Student: What is the target, and where is its site?

Tutor: It is a bacterial deoxycytidine triphosphate deaminase. The site spans strands and a lysine-rich loop, with exposed prolines and leucines. Every structure and outcome here is computed, and none is measured in an assay.

Student: The target sequence is: MAVSFIPGSESIHRIKNFIHKDTQTGEDKVYLTVKQIYSLDKKGSLDFGGSELNLAERKPLLPKKKLTEDKYGWWNLNQGTYLVQFNEQIELEEKEIAILESQEELLQNGCFHPVRIITAKEKLSFIPLNVGSQGIDIKQNARISALKIVNR

The starting minibinder, with 69 residues, is: SFADDVVEEAKEYAKEQGLEPTPELAKDWLIQAADAKVDASEASKAAFKRVVENDPERRQELIERFLAD

Structure prediction before any mutation:
């Protein structure tokens, strides 16, 4: 049947723990914000059955404030792959599908994360972030991702 | 003191983020937090880093303060 994107003003109601409603509400999307960035250490492993599955270790990175009175700091990231934890949680209606994509400005800075398709039975998990050779500075609560909700 | 401020700022951030304080987190963060101190001299940062890396007794004291509470 017909598939349509839900307006951002409606999509925001599926979002818990947003930082600032108006700033995070786009016309056809909602922006998600960075809570914590992790570096990865020690290699993991994957197998068929799961008995030899191991995840790489996650090390939370401490952001750096520029001035003592600042409320928020920055992660100064070199080239590499990181994990990002968002501030927000998603609660979809049963027939809704969410599409999570890199914000355009993240892409323009040579960085990206995978596109995720999220159904009502799933929770928003940490997402891998690939940082290009120039690196990037990411501030606490930066909007790095856009969420579009499709209603069937 | 510089060391006191470093430990308390790192503890406060961990609490704000809901991160479990562990000895491994303390080891990683004490140097990062010292490097992140605004207006700290490079000499102070270097001295603190040397203590954390090369003085096991003092390092353990700082870790235990980070883990306290």
């Amino acid at each position: 049947m017909a598939v349509s994107f839900i307006p951002g003003s409606e999509s925001i109601h599926r979002i818990k723990n947003f930082i600032h409603k108006d700033t995070q509400t786009g016309e056809d999307k909602v922006y998600l914000t960075v809570k914590q960035i992790y570096s990865l250490d020690k290699k993991g492993s994957l197998d068929f059955g799961g008995s030899e599955l191991n995840l790489a270790e996650r090390k939370p990175l401490l952001p750096k404030k520029k001035l003592t009175e600042d409320k928020y700091g920055w992660w100064n990231l070199n080239q590499g792959t990181y994990l990002v934890q968002f501030n927000e949680q998603i609660e979809l209606e049963e027939k809704e599908i969410a599409i999570l994509e890199s914000q355009e400005e993240l892409l323009q800075n040579g960085c990206f994360h995978p596109v995720r398709i999220i159904t009502a039975k799933e929770k928003l998990s940490f997402i891998p972030l690939n940082v290009g050779s120039q690196g990037i500075d990411i501030k606490q609560n930066a909007r790095i991702s856009a969420l579009k909700i499709v209603n069937r | 003191s510089f060391a006191d401020d470093v430990v308390e700022e790192a503890k406060e951030y961990a609490k704000e983020q809901g991160l479990e304080p562990t000895p491994e987190l303390a080891k990683d963060w004490l140097i990062q937090a010292a490097d992140a101190k605004v207006d700290a001299s490079e000499a102070s940062k270097a001295a603190f880093k040397r203590v954390v890396e090369n003085d096991p007794e003092r390092r353990q004291e700082l870790i235990e303060r980070f883990l306290a509470d």

How do they meet?

Tutor: The binder's first helix places Tyr13 and Gln17 near target Gln36 and Lys35, and Leu19 follows in a loop. Its second helix runs along target Pro60 to Lys64, with Val38 in the loop beyond. Each candidate is compared with the incumbent, the best design so far. Mutations are always in the binder.

Student: What happens with A33V and V38Y?

Tutor: The pair is predicted to be severely damaging. Ala33 originally grazes target Leu62, while Val38 rests on target Lys66, Leu67 and Thr68. With both enlarged, no reliable pose emerges. Crowding is plausible, but this candidate cannot assign blame.

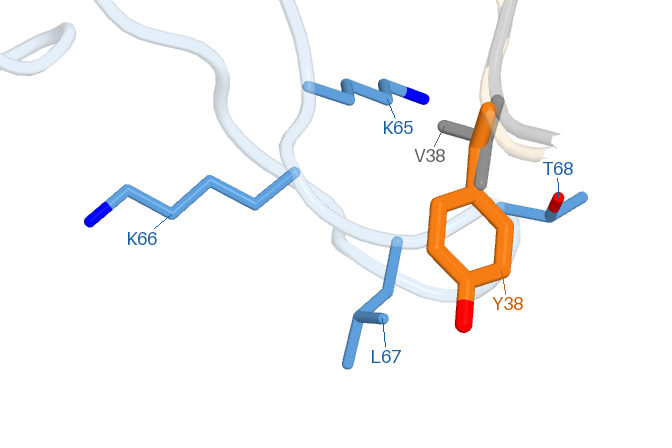
V38Y overlaid on the earlier pose near target Lys65 to Thr68, with the old side chain gray, the new orange and the target blue. In every panel, a dashed line is a polar contact in that particular model; the description keeps to bonds found in a majority of the models.

Student: And A36E?

Tutor: Alone, it is predicted to be very damaging. Ala36 lies against target Lys64, so glutamate might seem a natural partner, yet the complex becomes uncertain. There may be too little room for it.

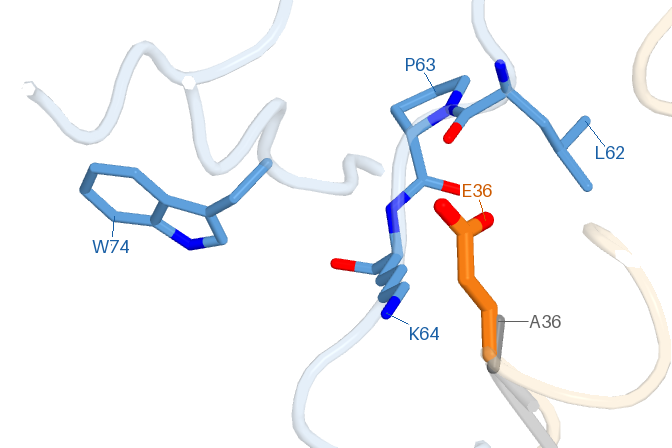
A36E overlaid on the earlier pose beside target Leu62, Pro63 and Lys64.

Student: What about V38Y by itself?

Tutor: It is predicted to be plainly damaging. Tyrosine meets the same target residues as valine, so the contacts don't explain the loss. The milder result suggests that A33V adds harm in the earlier pair.

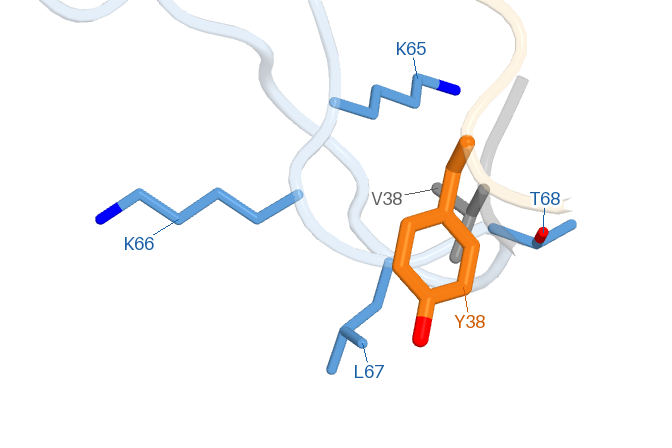
V38Y beside target Lys65, Lys66, Leu67 and Thr68.

Student: How do Y13D and L19N fare?

Tutor: Together they are predicted to be highly damaging. Tyr13 normally hydrogen-bonds to target Gln36 and covers Leu62 and Pro63, while Leu19 touches target Pro60. No dependable pose remains, perhaps because shorter, polar side chains leave that greasy surface bare.

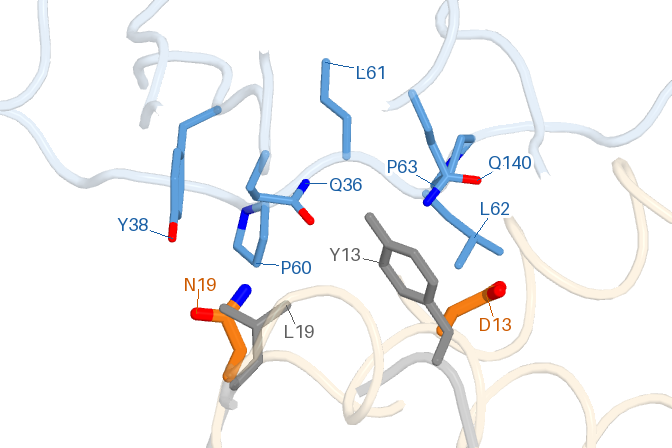
Y13D and L19N overlaid on the earlier pose near target Gln36 and Pro60 to Pro63.

Student: What does L19A do?

Tutor: This mutation is predicted to be severely damaging, leaving the binder's placement unresolved. Alanine is nonpolar but probably too short to replace leucine against target Pro60.

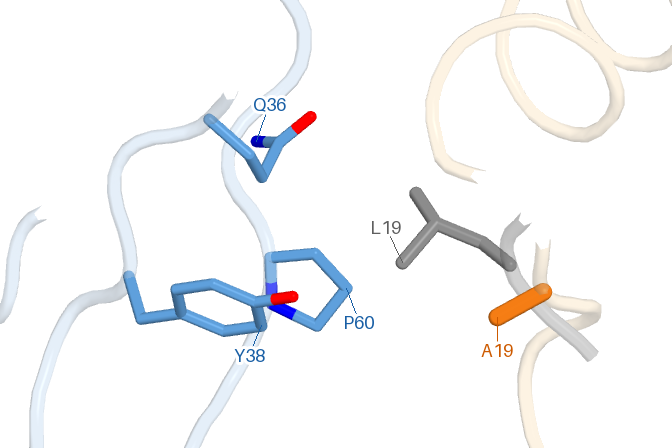
L19A overlaid on the earlier pose near target Gln36, Tyr38 and Pro60.

Student: And L19F with A36S?

Tutor: The combination is predicted to be clearly damaging. Phe19 still meets target Pro60, Ser36 still meets target Lys64, and binder Gln32 gains a hydrogen bond to the Pro60 backbone. These contacts reveal neither the cause nor which mutation is responsible.

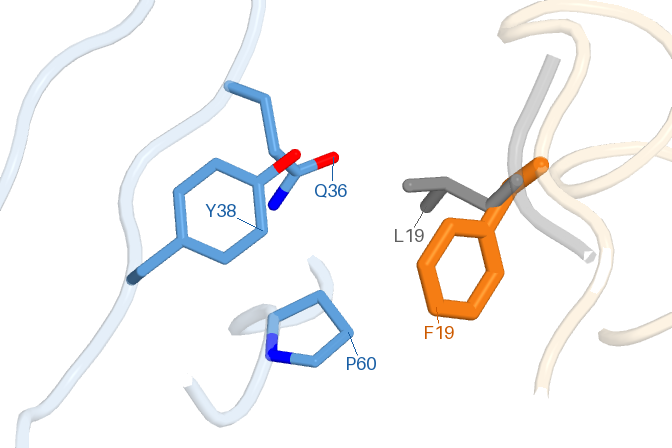
L19F beside target Gln36, Tyr38 and Pro60.

Student: What comes of D35L?

Tutor: It is predicted to be strongly damaging. Asp35 only brushes target Lys64, yet leucine yields no trustworthy pose. A negative charge near that lysine may matter even without close contact.

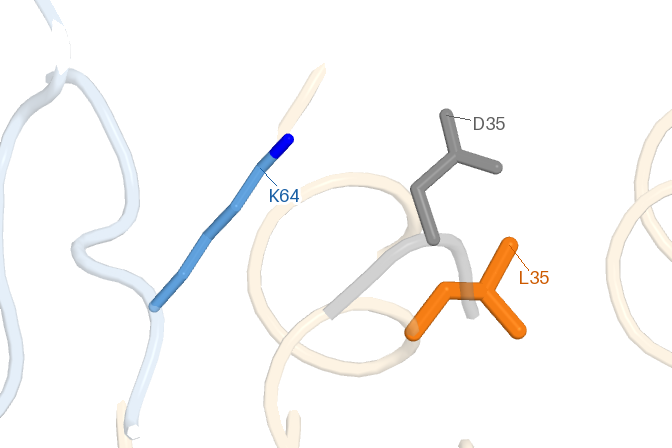
D35L overlaid on the earlier pose near target Lys64.

Student: How about Y13H and L19Q?

Tutor: They are predicted to be very damaging together, with no settled complex. Histidine has less reach than tyrosine toward target Gln36, and glutamine is more polar than leucine beside target Pro60. Either could contribute.

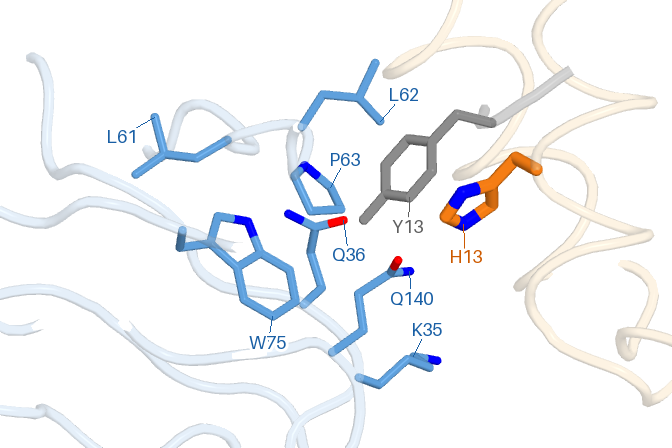
Y13H among target Lys35, Gln36, Leu62 and Pro63.

Student: What of Y13F with A36R?

Tutor: This candidate is predicted to be severely damaging, and its pose is unclear. Phenylalanine lacks the hydroxyl for bonding to target Gln36, while arginine brings bulk and positive charge toward target Lys64. Their effects cannot be separated.

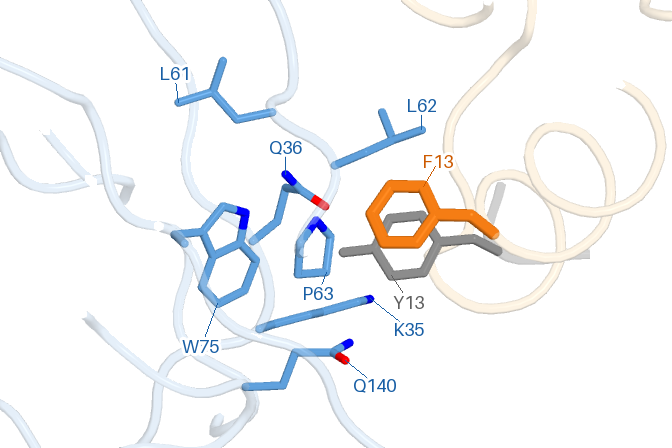
Y13F among target Lys35, Gln36, Leu62 and Pro63.

Student: And Q17N with A33N?

Tutor: These are predicted to be highly damaging as a pair. Gln17 leans on target Lys35, and Ala33 sits just off target Leu62. No convincing arrangement survives; asparagine may be too short at the first position or too large at the second.

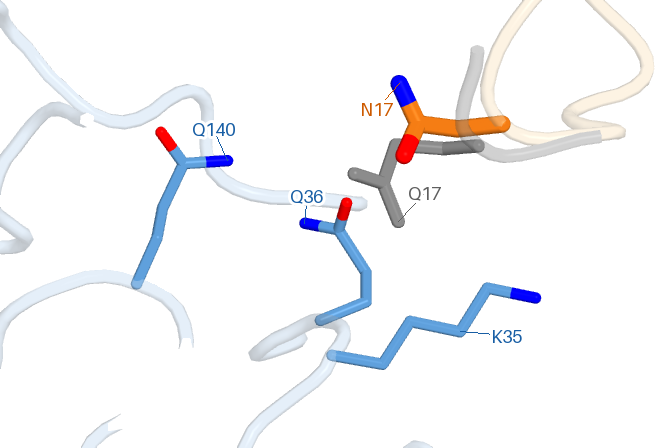
Q17N near target Lys35, Gln36 and Gln140.

Student: What is the outcome for L19R?

Tutor: Arginine is predicted to be strongly damaging, with no reliable placement. It replaces compact nonpolar packing on target Pro60 with a long, charged side chain, which nearby target Arg58 might repel.

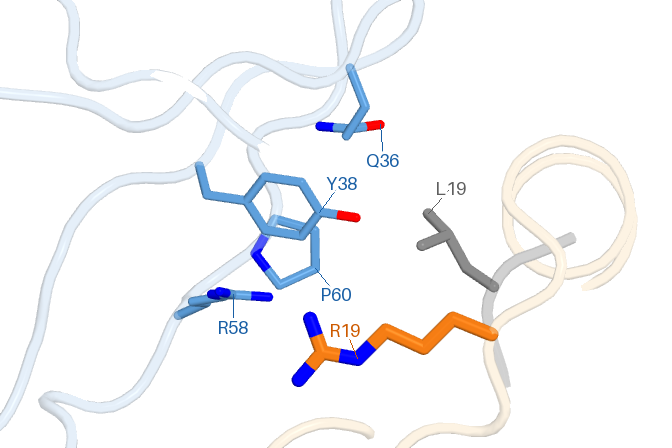
L19R near target Gln36, Tyr38, Arg58 and Pro60.

Student: How do A14V and L25Q compare?

Tutor: They are predicted to be clearly advantageous, giving a new incumbent. Position 14 has no lasting target contact either way. Position 25, in the second helix, trades packing on target Pro60 for a hydrogen bond to the Arg58 backbone, which suits glutamine's amide.

Meanwhile binder Leu19 reaches target Gln36, binder Trp29 reaches target Leu61, and the hydrogen bond to the Pro60 backbone passes from Trp29 to binder Gln32. Neither mutation can take sole credit.

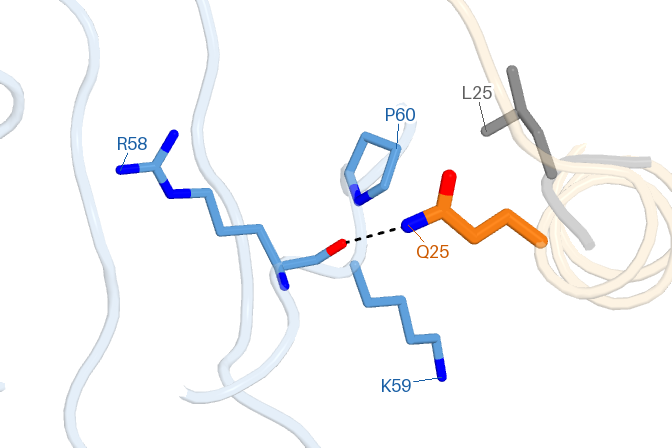
L25Q beside target Arg58, Lys59 and Pro60.

Student: From that incumbent, what about W29F and Q32I?

Tutor: The two are predicted to be severely damaging, and the pose becomes uncertain. Trp29 covers target Pro60 to Leu62, while Gln32 hydrogen-bonds to the backbone at Pro60 and Leu62. Isoleucine's side chain cannot make those bonds, a possible cause.

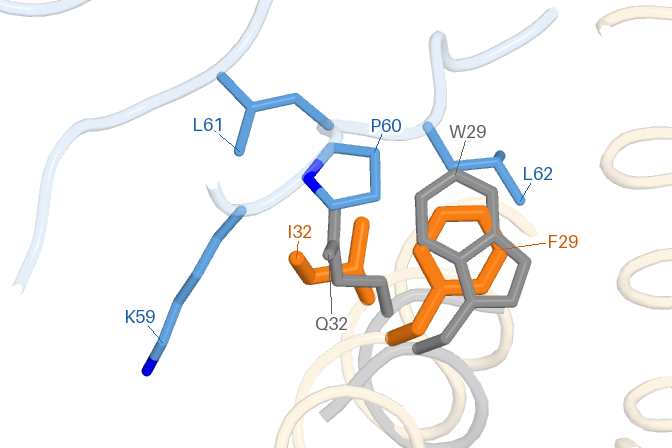
W29F and Q32I near target Lys59 to Leu62.

Student: And W29F alone?

Tutor: That is predicted to be plainly advantageous, and it is carried forward. Phenylalanine keeps target Pro60 and Leu62 but gives up Leu61. A smaller ring may fit more comfortably. The contrast also implicates Q32I in the preceding loss.

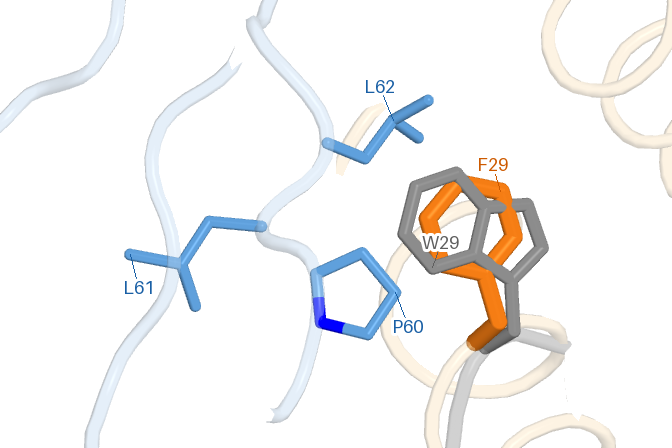
W29F beside target Pro60, Leu61 and Leu62.

Student: What does L19Y do?

Tutor: Tyrosine is predicted to be very damaging. In this incumbent Leu19 touches target Gln36, Tyr38 and Pro60, whereas Tyr19 keeps only Pro60. Binder Gln17 also swaps a hydrogen bond to the target's Lys35 backbone for simple packing. The ring may shift this end of the binder.

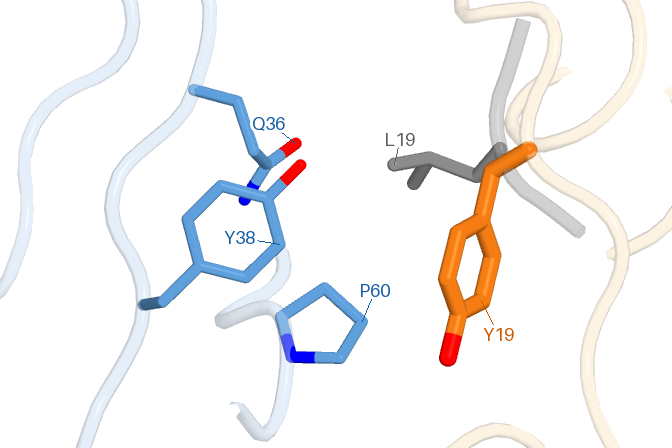
L19Y beside target Gln36, Tyr38 and Pro60.

Student: How about F29L with A43E?

Tutor: The pair is predicted to be clearly advantageous and becomes the incumbent. Leu29 retains target Pro60 and Leu62, binder Gln25 adds packing on Pro60, and binder Asp35 forms a salt bridge with target Lys64. Position 43, in the third helix, makes no persistent contact before or after, though its new charge could complement the lysine-rich site from a distance. The gain belongs to the pair.

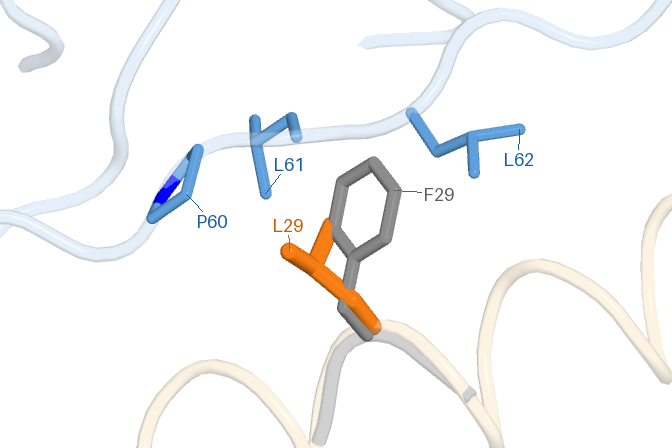
F29L beside target Pro60, Leu61 and Leu62.

Student: What happens with L19H and V38T?

Tutor: Jointly they are predicted to be highly damaging, with no dependable pose. Leu19 now rests on target Gln36, and Val38 on target Lys65, Leu67 and Thr68. Both replacements add polarity, which may spoil that packing.

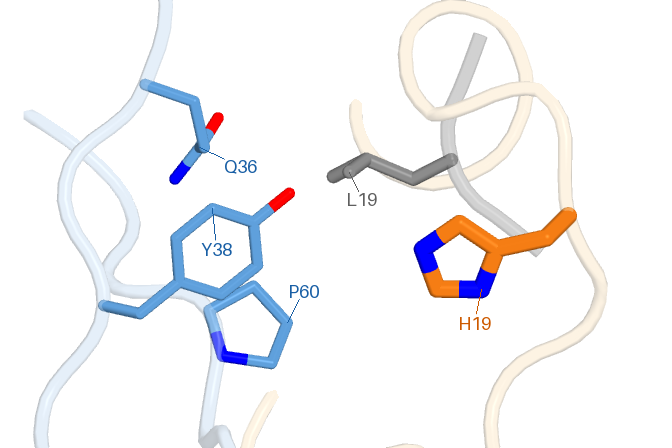
L19H overlaid on the earlier pose near target Gln36, Tyr38 and Pro60.

Student: And Q32N with A33L?

Tutor: This candidate is predicted to be severely damaging, leaving the complex unresolved. Asparagine may fall short of the target's Pro60 and Leu62 backbone, which Gln32 reaches, while leucine may crowd Leu62, which Ala33 only skims. Neither is tested alone.

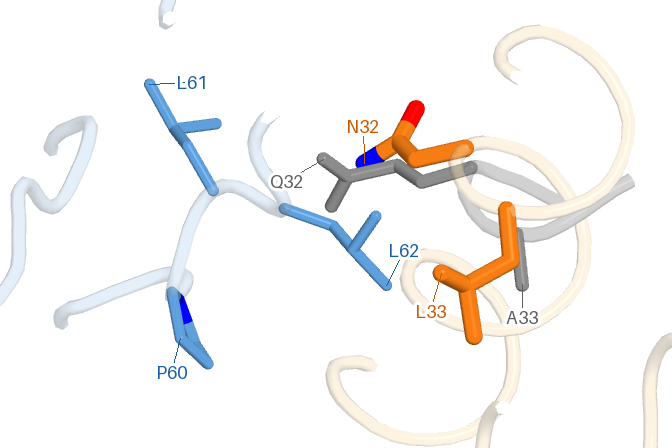
Q32N and A33L overlaid on the earlier pose near target Pro60, Leu61 and Leu62.

Student: Which design is best overall?

Tutor: The one carrying A14V, L25Q, W29L and A43E. It is predicted to be far better than the start, with a confidently modelled interface.

Its sequence is: SFADDVVEEAKEYVKEQGLEPTPEQAKDLLIQAADAKVDASEESKAAFKRVVENDPERRQELIERFLAD

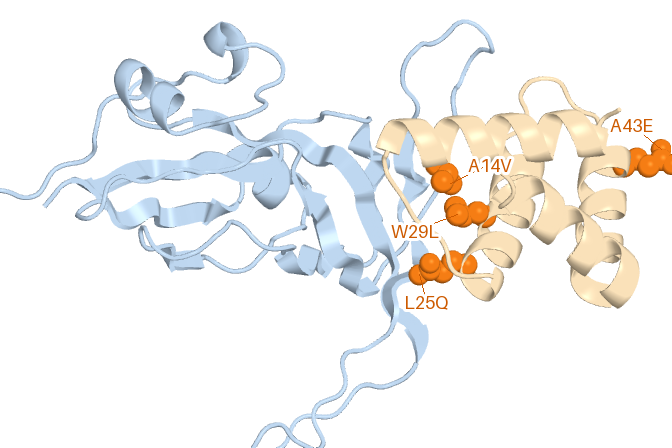
The final complex, with the target pale blue, the binder pale orange and side chains that differ from the start as orange spheres.

Student: So what does this target want from a binder?

Tutor: The predictions favor moderately sized nonpolar side chains on target Pro60 and Leu62, with hydrogen bonds to the backbone alongside. Binder Leu29 supplies the packing, and phenylalanine there also beats tryptophan. Binder Gln25 and Gln32 supply the backbone bonds, at target Arg58, Pro60 and Leu62.

At one end, they favor keeping binder Tyr13 and Leu19 against target Gln36, and binder Gln17 bonded to the target's Lys35 backbone. At the other, they favor acidic Asp35 and small Ala36 by target Lys64, and compact Val38 against target Leu67 and Thr68.

Avoid replacing binder Leu19, since every candidate that does so fares worse, and avoid leucine at 35, glutamate at 36 and tyrosine at 38. Changing Tyr13, Gln17 or Gln32, or enlarging Ala33, also looks unfavorable, though that evidence comes from paired mutations.